# Substitutions in a minibinder against Elongation factor 1-beta

Target, Elongation factor 1-beta: MGEVVALIRVMPTNILDDNQMEELKDKVKSRIKEPARLARIDIKDIAFGLRALDVTVVVPDAEGGVDPIAEDISSIEGVESAEVIDVGRI

Starting minibinder: QNRRSSRRRRRLRRRRRLRRFLALLLRAMMERLERRAKEAESEEEIEALVERYFNEFIRYKRAAGERESAKEEAALRREMRRRARRAAQ

Predicted complex (target, then binder):
Amino acid sequence: MGEVVALIRVMPTNILDDNQMEELKDKVKSRIKEPARLARIDIKDIAFGLRALDVTVVVPDAEGGVDPIAEDISSIEGVESAEVIDVGRI
Amino acid sequence: QNRRSSRRRRRLRRRRRLRRFLALLLRAMMERLERRAKEAESEEEIEALVERYFNEFIRYKRAAGERESAKEEAALRREMRRRARRAAQ
């Protein structure tokens, strides 16, 4: 059975400073549990000081996909949205 | 019927999230505009800030699938100028 790699764009509800961005990264990391694994988190500048997290996760095919992970991340306090913006097989 | 209902609910939630995000982006733009306008030394600098920030916001809004009429764009430019000039006083 193969794996799915997904890119999840996580938008905060507010402009976060560097410490708050690191706290958000930690909260996101805590929501990614086996059999999924976190490949990387990138901070992306959007505009005017607003930033997002681009979260790359790998999920085994048989585990119901990436959507449950994105939904869980979207439930974090301070997250406006978590959307899967790219998906591929490996 | 449940699948159609579920898809409709997801589309509604996505639209609400997009609206909130664009409101946040607008607030961020206005706050930065005001901050930079306080440092401006001329009306020309204020106008350049307004034009640059307006163009960036519209490009992002358009990339997100939103379109503005010419009247709506003019209204936004007027509000940006008003706020920048007031901040610069």

All structures and outcomes here are computed predictions, and none has been measured.

## 1. What does R17->K + L24->F do to the starting binder?

Prediction: Binding is expected to weaken greatly, with no reliable placement on the target. Binder R17 originally forms a salt bridge with target E83, and L24 rests against target L50. Lysine keeps the charge with less reach, while phenylalanine may crowd the surface, so either could be responsible.

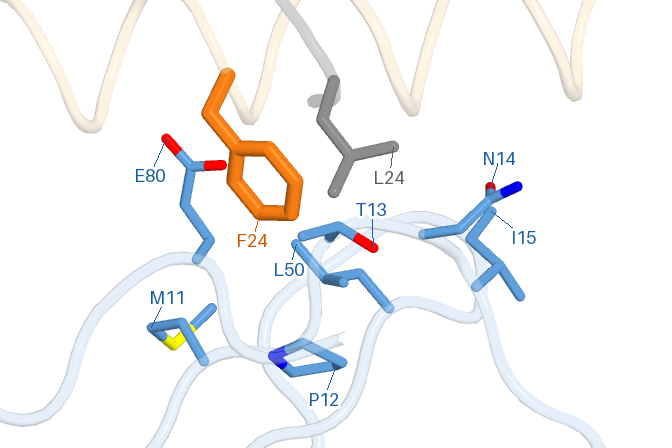
L24->F near target T13, L50 and E80, with the old side chain gray, the new one orange and target residues blue. The close-ups each come from a single predicted structure, whose polar contacts are dashed; the text goes by what most predictions agree on, which may be fewer bonds.

## 2. How does L25->V + A28->Y + F57->K fare?

Prediction: Computed affinity falls far below that of the start, and the binding arrangement becomes uncertain. Binder L25 and F57 originally meet target F48, while A28 touches target I15. The substitutions plausibly strip hydrophobic cover from F48 and force a large ring into a small space.

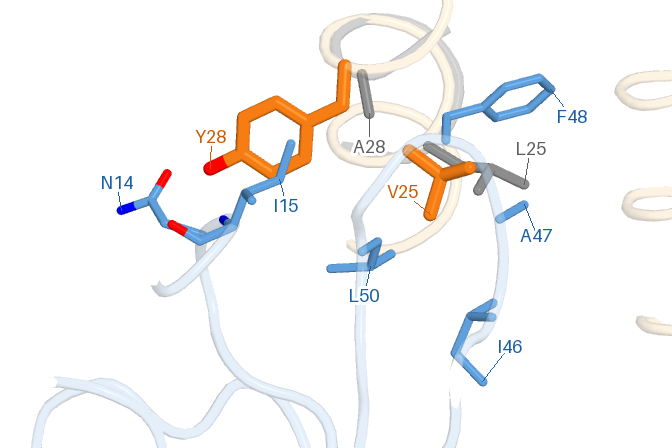
A28->Y + L25->V, overlaid on the earlier pose, near target I15 and F48.

## 3. What if the binder carries A28->S + F57->Y?

Prediction: This variant is predicted to bind much more weakly, without a dependable pose. Each substitution adds a hydroxyl at a nonpolar contact, position 28 against target I15 and position 57 against target F48. Burying these groups without hydrogen-bond partners may be costly.

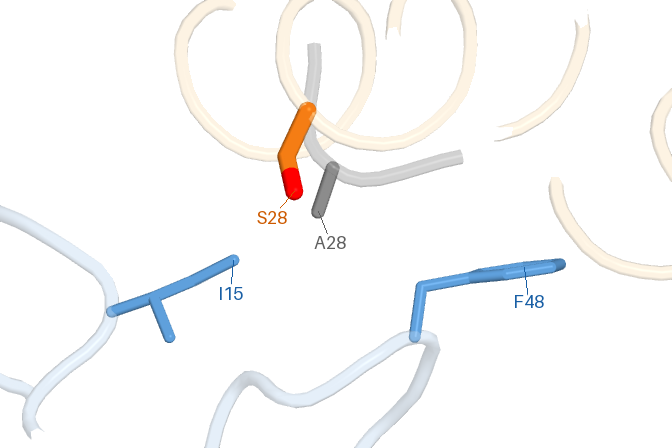
A28->S beside target I15 and F48.

## 4. What follows from R14->E + F57->W?

Prediction: Modelled affinity decreases, and the new contacts cannot be trusted. Binder R14 pairs with target E83 in the starting design, so glutamate could turn attraction into repulsion. Tryptophan may also fit target F48 less well than the smaller F57 does.

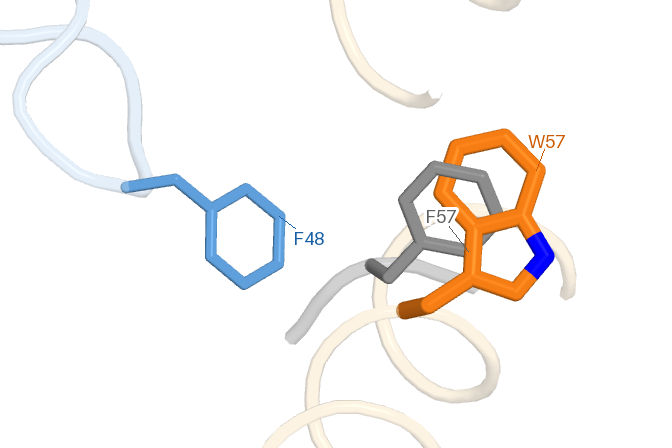
F57->W beside target F48.

## 5. Does M29->L alone make a difference?

Prediction: It is predicted to weaken binding sharply, leaving no clear pose. Binder M29 lies against target F48. Leucine is similarly hydrophobic, which suggests that this contact depends on methionine's flexible, unbranched shape.

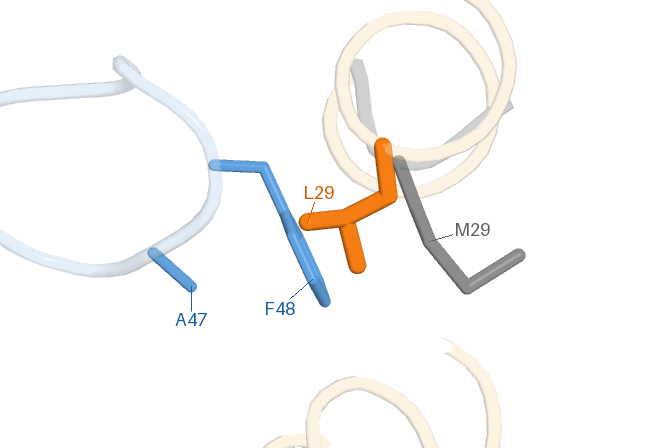
M29->L, overlaid on the earlier pose, near target A47 and F48.

## 6. What happens with R17->H + Y60->H?

Prediction: Predicted affinity increases, and this variant becomes the current lead. Binder position 17 trades its salt bridge with target E83 for packing against target S81. Where Y60 only grazes target I46, H60 hydrogen-bonds to that residue's backbone and packs against both I46 and A47. Binder E56 also gains contact with A47. The compact histidine ring may suit this strand, though neither substitution is tested alone.

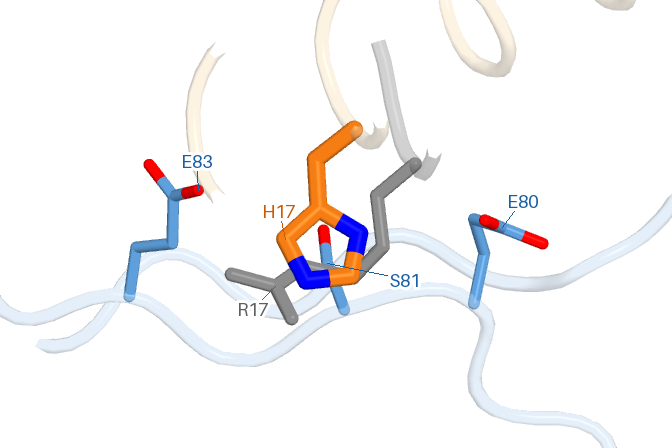
R17->H near target E80, S81 and E83.

## 7. How does the current lead respond to R20->E?

Prediction: Expected affinity drops steeply, and the binder has no convincing placement. R20 packs against target E80 and forms a salt bridge with it. Glutamate puts a negative charge beside another, making repulsion the likely cause.

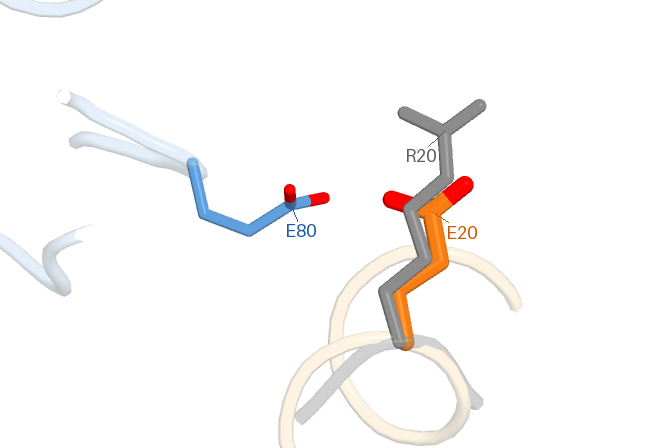
R20->E, overlaid on the earlier pose, beside target E80.

## 8. What is the effect of M29->I?

Prediction: Much weaker binding is predicted, with the complex poorly defined. Isoleucine branches close to the backbone and may not reach over target F48 as methionine does. As with leucine, hydrophobicity alone seems insufficient here.

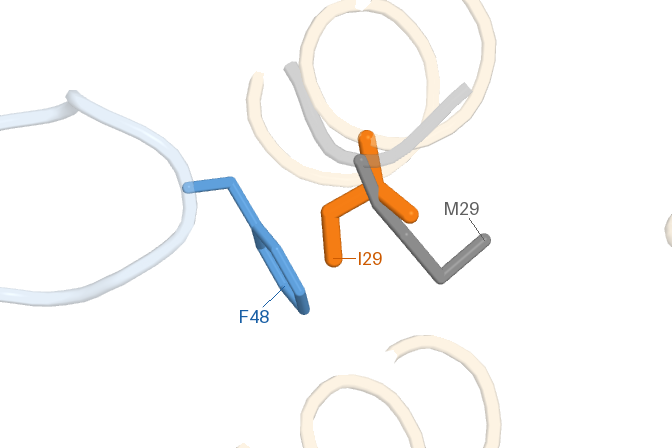
M29->I, overlaid on the earlier pose, beside target F48.

## 9. What does L25->Y change?

Prediction: The variant is expected to bind far more weakly, and no trustworthy pose emerges. L25 is one of several binder side chains gathered around target F48. A longer, rigid ring with a polar tip probably cannot fit among them.

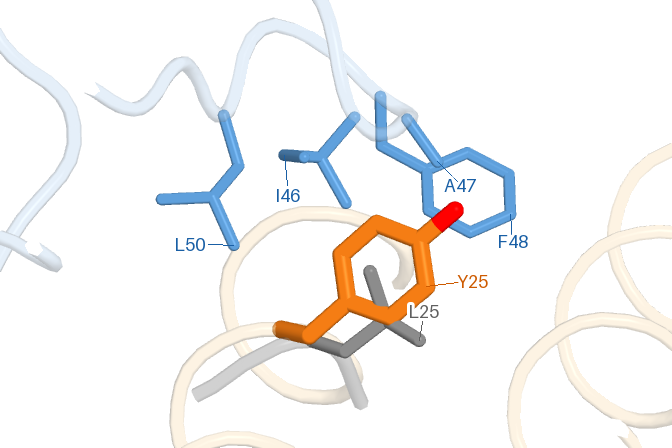
L25->Y, overlaid on the earlier pose, near target I46, A47, F48 and L50.

## 10. Where does E56->T leave the binder?

Prediction: Computed affinity decreases. Binder E56 touches target A47 and F48, whereas threonine reaches only F48. Binder F57 also loses F48, and H60 loses A47. Glutamate's length may help keep the second helix seated against this stretch of the target.

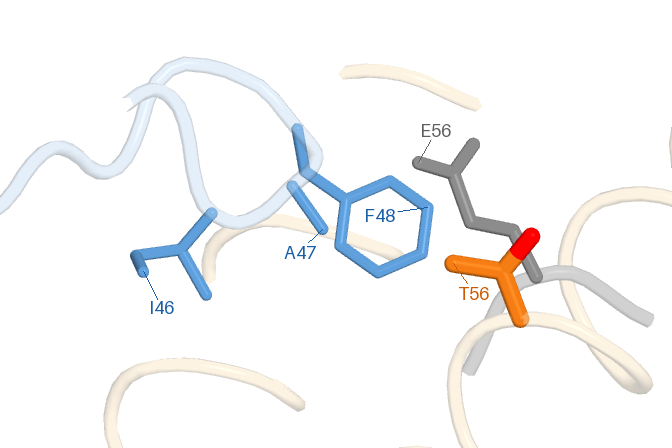
E56->T near target I46, A47 and F48.

## 11. What about R7->Y + R20->K + E56->T?

Prediction: Predicted affinity is essentially unchanged, so the current lead stays. Binder position 7 has no lasting target contact in either form, and K20 keeps the packing and salt bridge with target E80. Positions 56 and 60 again lose target A47. Since E56->T alone is unfavorable, one or both of its companions may compensate.

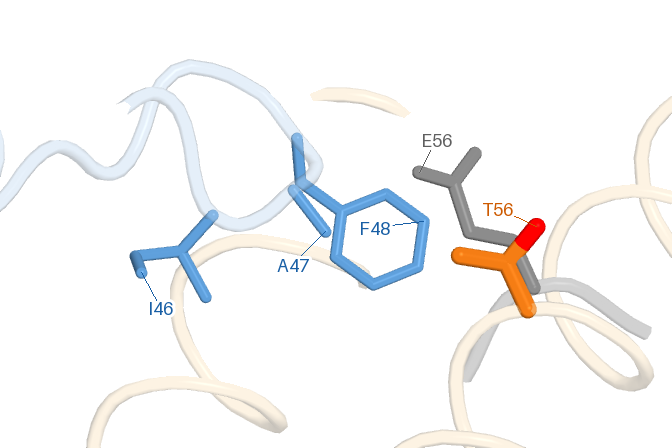
E56->T with target I46, A47 and F48.

## 12. How does L24->A + R32->N + E43->D compare?

Prediction: This variant is predicted to bind more tightly and becomes the current lead. Binder L24 touches target T13, N14 and L50, while the smaller A24 meets target E80 instead. N32 keeps arginine's contact with target F48 and adds a hydrogen bond to its backbone, a role that suits a short amide. Position 43 makes no steady contact before or after.

Elsewhere, binder H17 moves from target S81 to E83, R20 gains target S81, and L25 gains target A47. Hydrogen bonds from binder R27 to target N14 and from H60 to target I46 disappear. The binder may be settling differently, and no single substitution can take the credit.

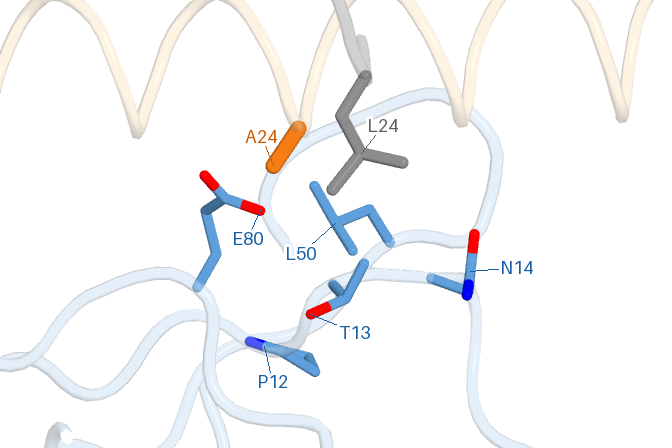
L24->A among target T13, N14, L50 and E80.

## 13. What comes of R20->P + L25->I + E56->Y?

Prediction: Modelled binding weakens greatly, and the docking is uncertain. Proline removes R20's salt bridge with target E80 and probably distorts the first helix. Binder L25 and E56 both touch target F48 in the current lead, so their replacements could contribute too.

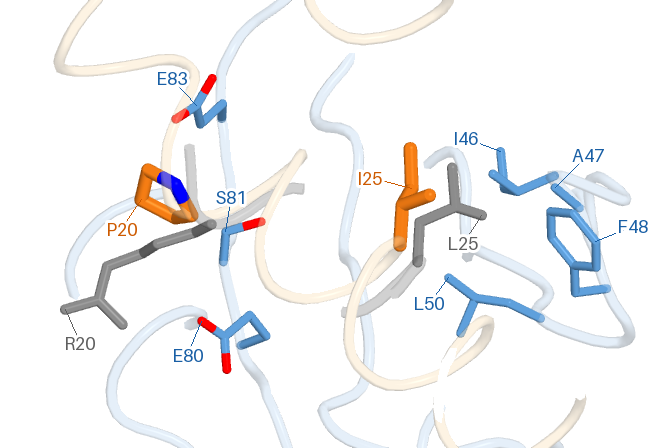
L25->I + R20->P near target A47, F48, E80 and S81.

## 14. Does R27->A alter binding?

Prediction: It causes a large decrease in predicted affinity, with no settled pose. In the current lead, R27 hydrogen-bonds to the backbone of target T13 and forms a salt bridge with target E80. Alanine can do neither, so the binder likely loses a tie between a target loop and strand.

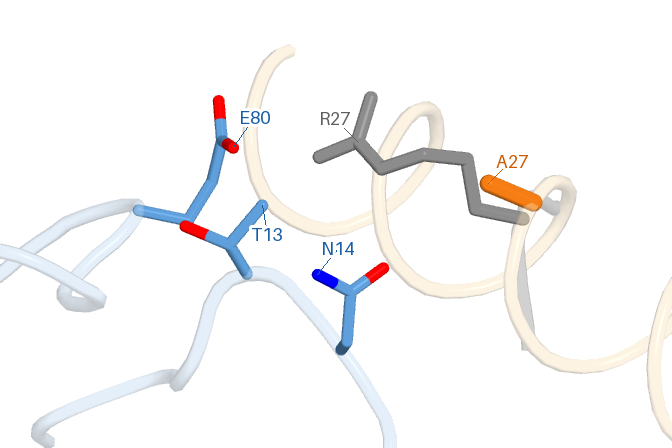
R27->A, overlaid on the earlier pose, near target T13, N14 and E80.

## 15. What does A28->S do by itself?

Prediction: It is predicted to weaken binding severely, leaving the binder's placement in doubt. A28 nestles against target I15 and L50. Serine adds only a hydroxyl, but these hydrocarbon side chains offer it no partner, suggesting that the position needs to stay nonpolar.

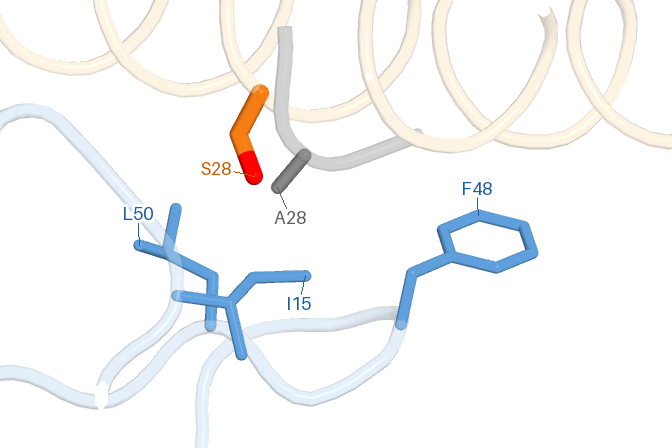
A28->S near target I15, F48 and L50.

## 16. How does N32->D + F57->H turn out?

Prediction: Computed affinity is much lower, and the interface cannot be reliably drawn. Binder N32 hydrogen-bonds to the backbone of target F48, and F57 packs against the same residue. Aspartate lacks the amide's hydrogen-bond donor and histidine is more polar than phenylalanine, so either may disturb this site.

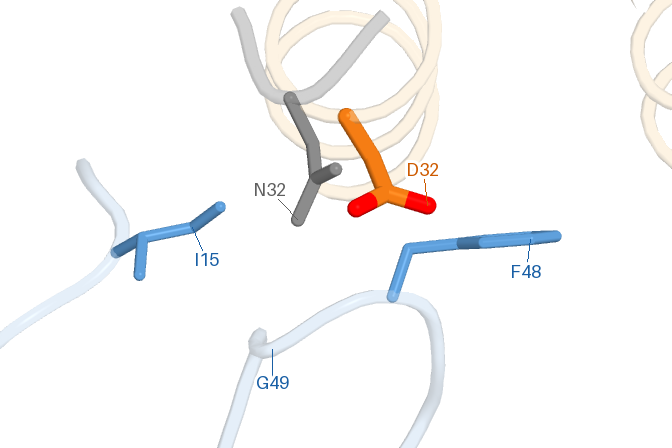
N32->D near target I15, F48 and G49.

## 17. What happens with R20->K alone?

Prediction: The substitution is predicted to strengthen binding and is carried into the current lead. Like arginine, K20 packs against target E80 and S81, although the salt bridge with E80 no longer appears. Lysine keeps a positive charge near this acidic patch, but the contacts do not explain the gain.

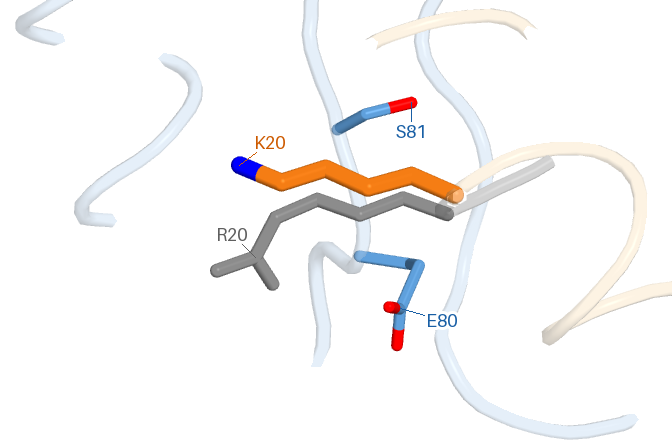
R20->K beside target E80 and S81.

## 18. What is the result of H17->R + A24->K + A28->M?

Prediction: Expected affinity decreases sharply, and no credible pose remains. Binder H17 touches target E83, A24 touches target E80, and A28 meets target I15 and L50. Positive charges might seem suited to the glutamates, but replacing both alanines with long side chains may push the helix away.

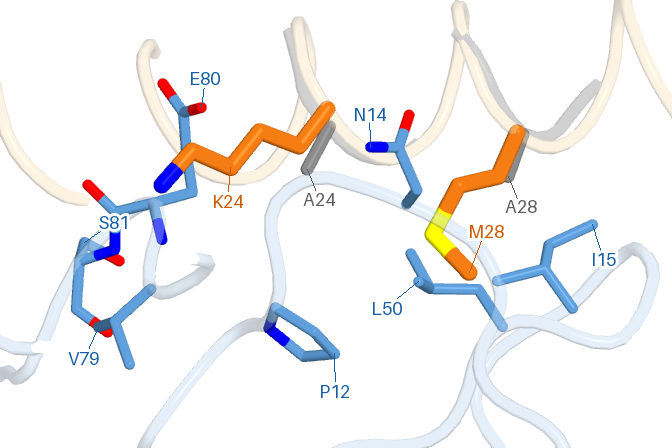
A28->M + A24->K, overlaid on the earlier pose, near target I15, L50 and E80.

## 19. How does the binder take L25->I + M29->L?

Prediction: It is predicted to bind far more weakly, and the current lead stands. Both new side chains still touch target F48, but position 25 shifts from target A47 to I46, and binder A24 loses target E80. Altered branching may spoil the fit even while contact persists. This agrees with the earlier M29->L result, though the share of L25->I is unknown.

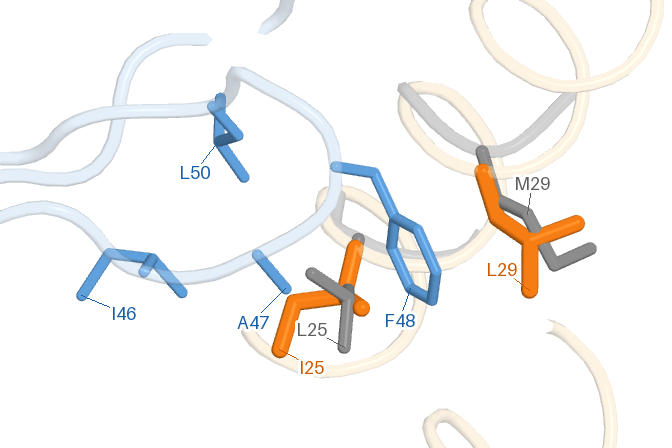
L25->I + M29->L near target I46, A47, F48 and L50.

## What does this target want from a binder?

The best design overall is variant 17, predicted to bind far more tightly than the start and modelled with a confident interface. It carries R17->H + R20->K + L24->A + R32->N + E43->D + Y60->H.

Final sequence: QNRRSSRRRRRLRRRRHLRKFLAALLRAMMENLERRAKEAESDEEIEALVERYFNEFIRHKRAAGERESAKEEAALRREMRRRARRAAQ

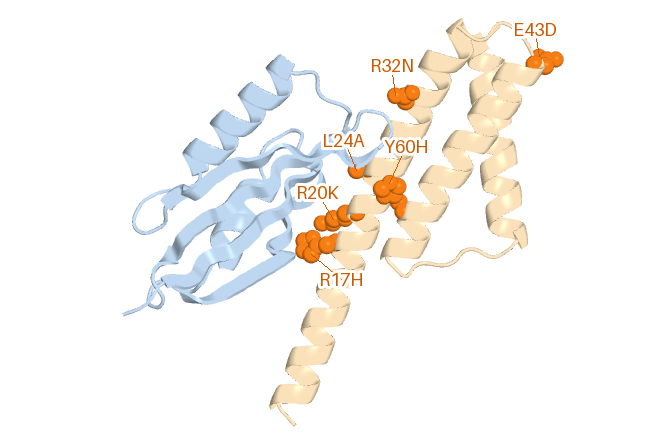
The whole final complex, with the target pale blue, the binder pale orange and side chains that differ from the start as orange spheres.

The predictions favor a closely fitted, mostly hydrophobic cradle for target F48, built from binder L25, M29, Y53, E56 and F57. Nearby, binder F21 covers target M11 and I46, though neither it nor Y53 is ever varied. Single substitutions support leucine over tyrosine at 25, methionine over branched side chains at 29, and glutamate over threonine at 56. Position 28 favors small, nonpolar alanine against target I15 and L50.

Around this core, the predictions favor positive charge near target E80, supplied by lysine at 20 and arginine at 27. They also favor alanine at 24, an amide at 32 for the target backbone, and histidines at 17 and 60, although these are supported only in combination. They argue against a negative charge at 20, a hydroxyl at 28 and removal of the R27 side chain. Less directly, they discourage bulk at 24 and 28, polar replacements for F57 and proline within the first helix.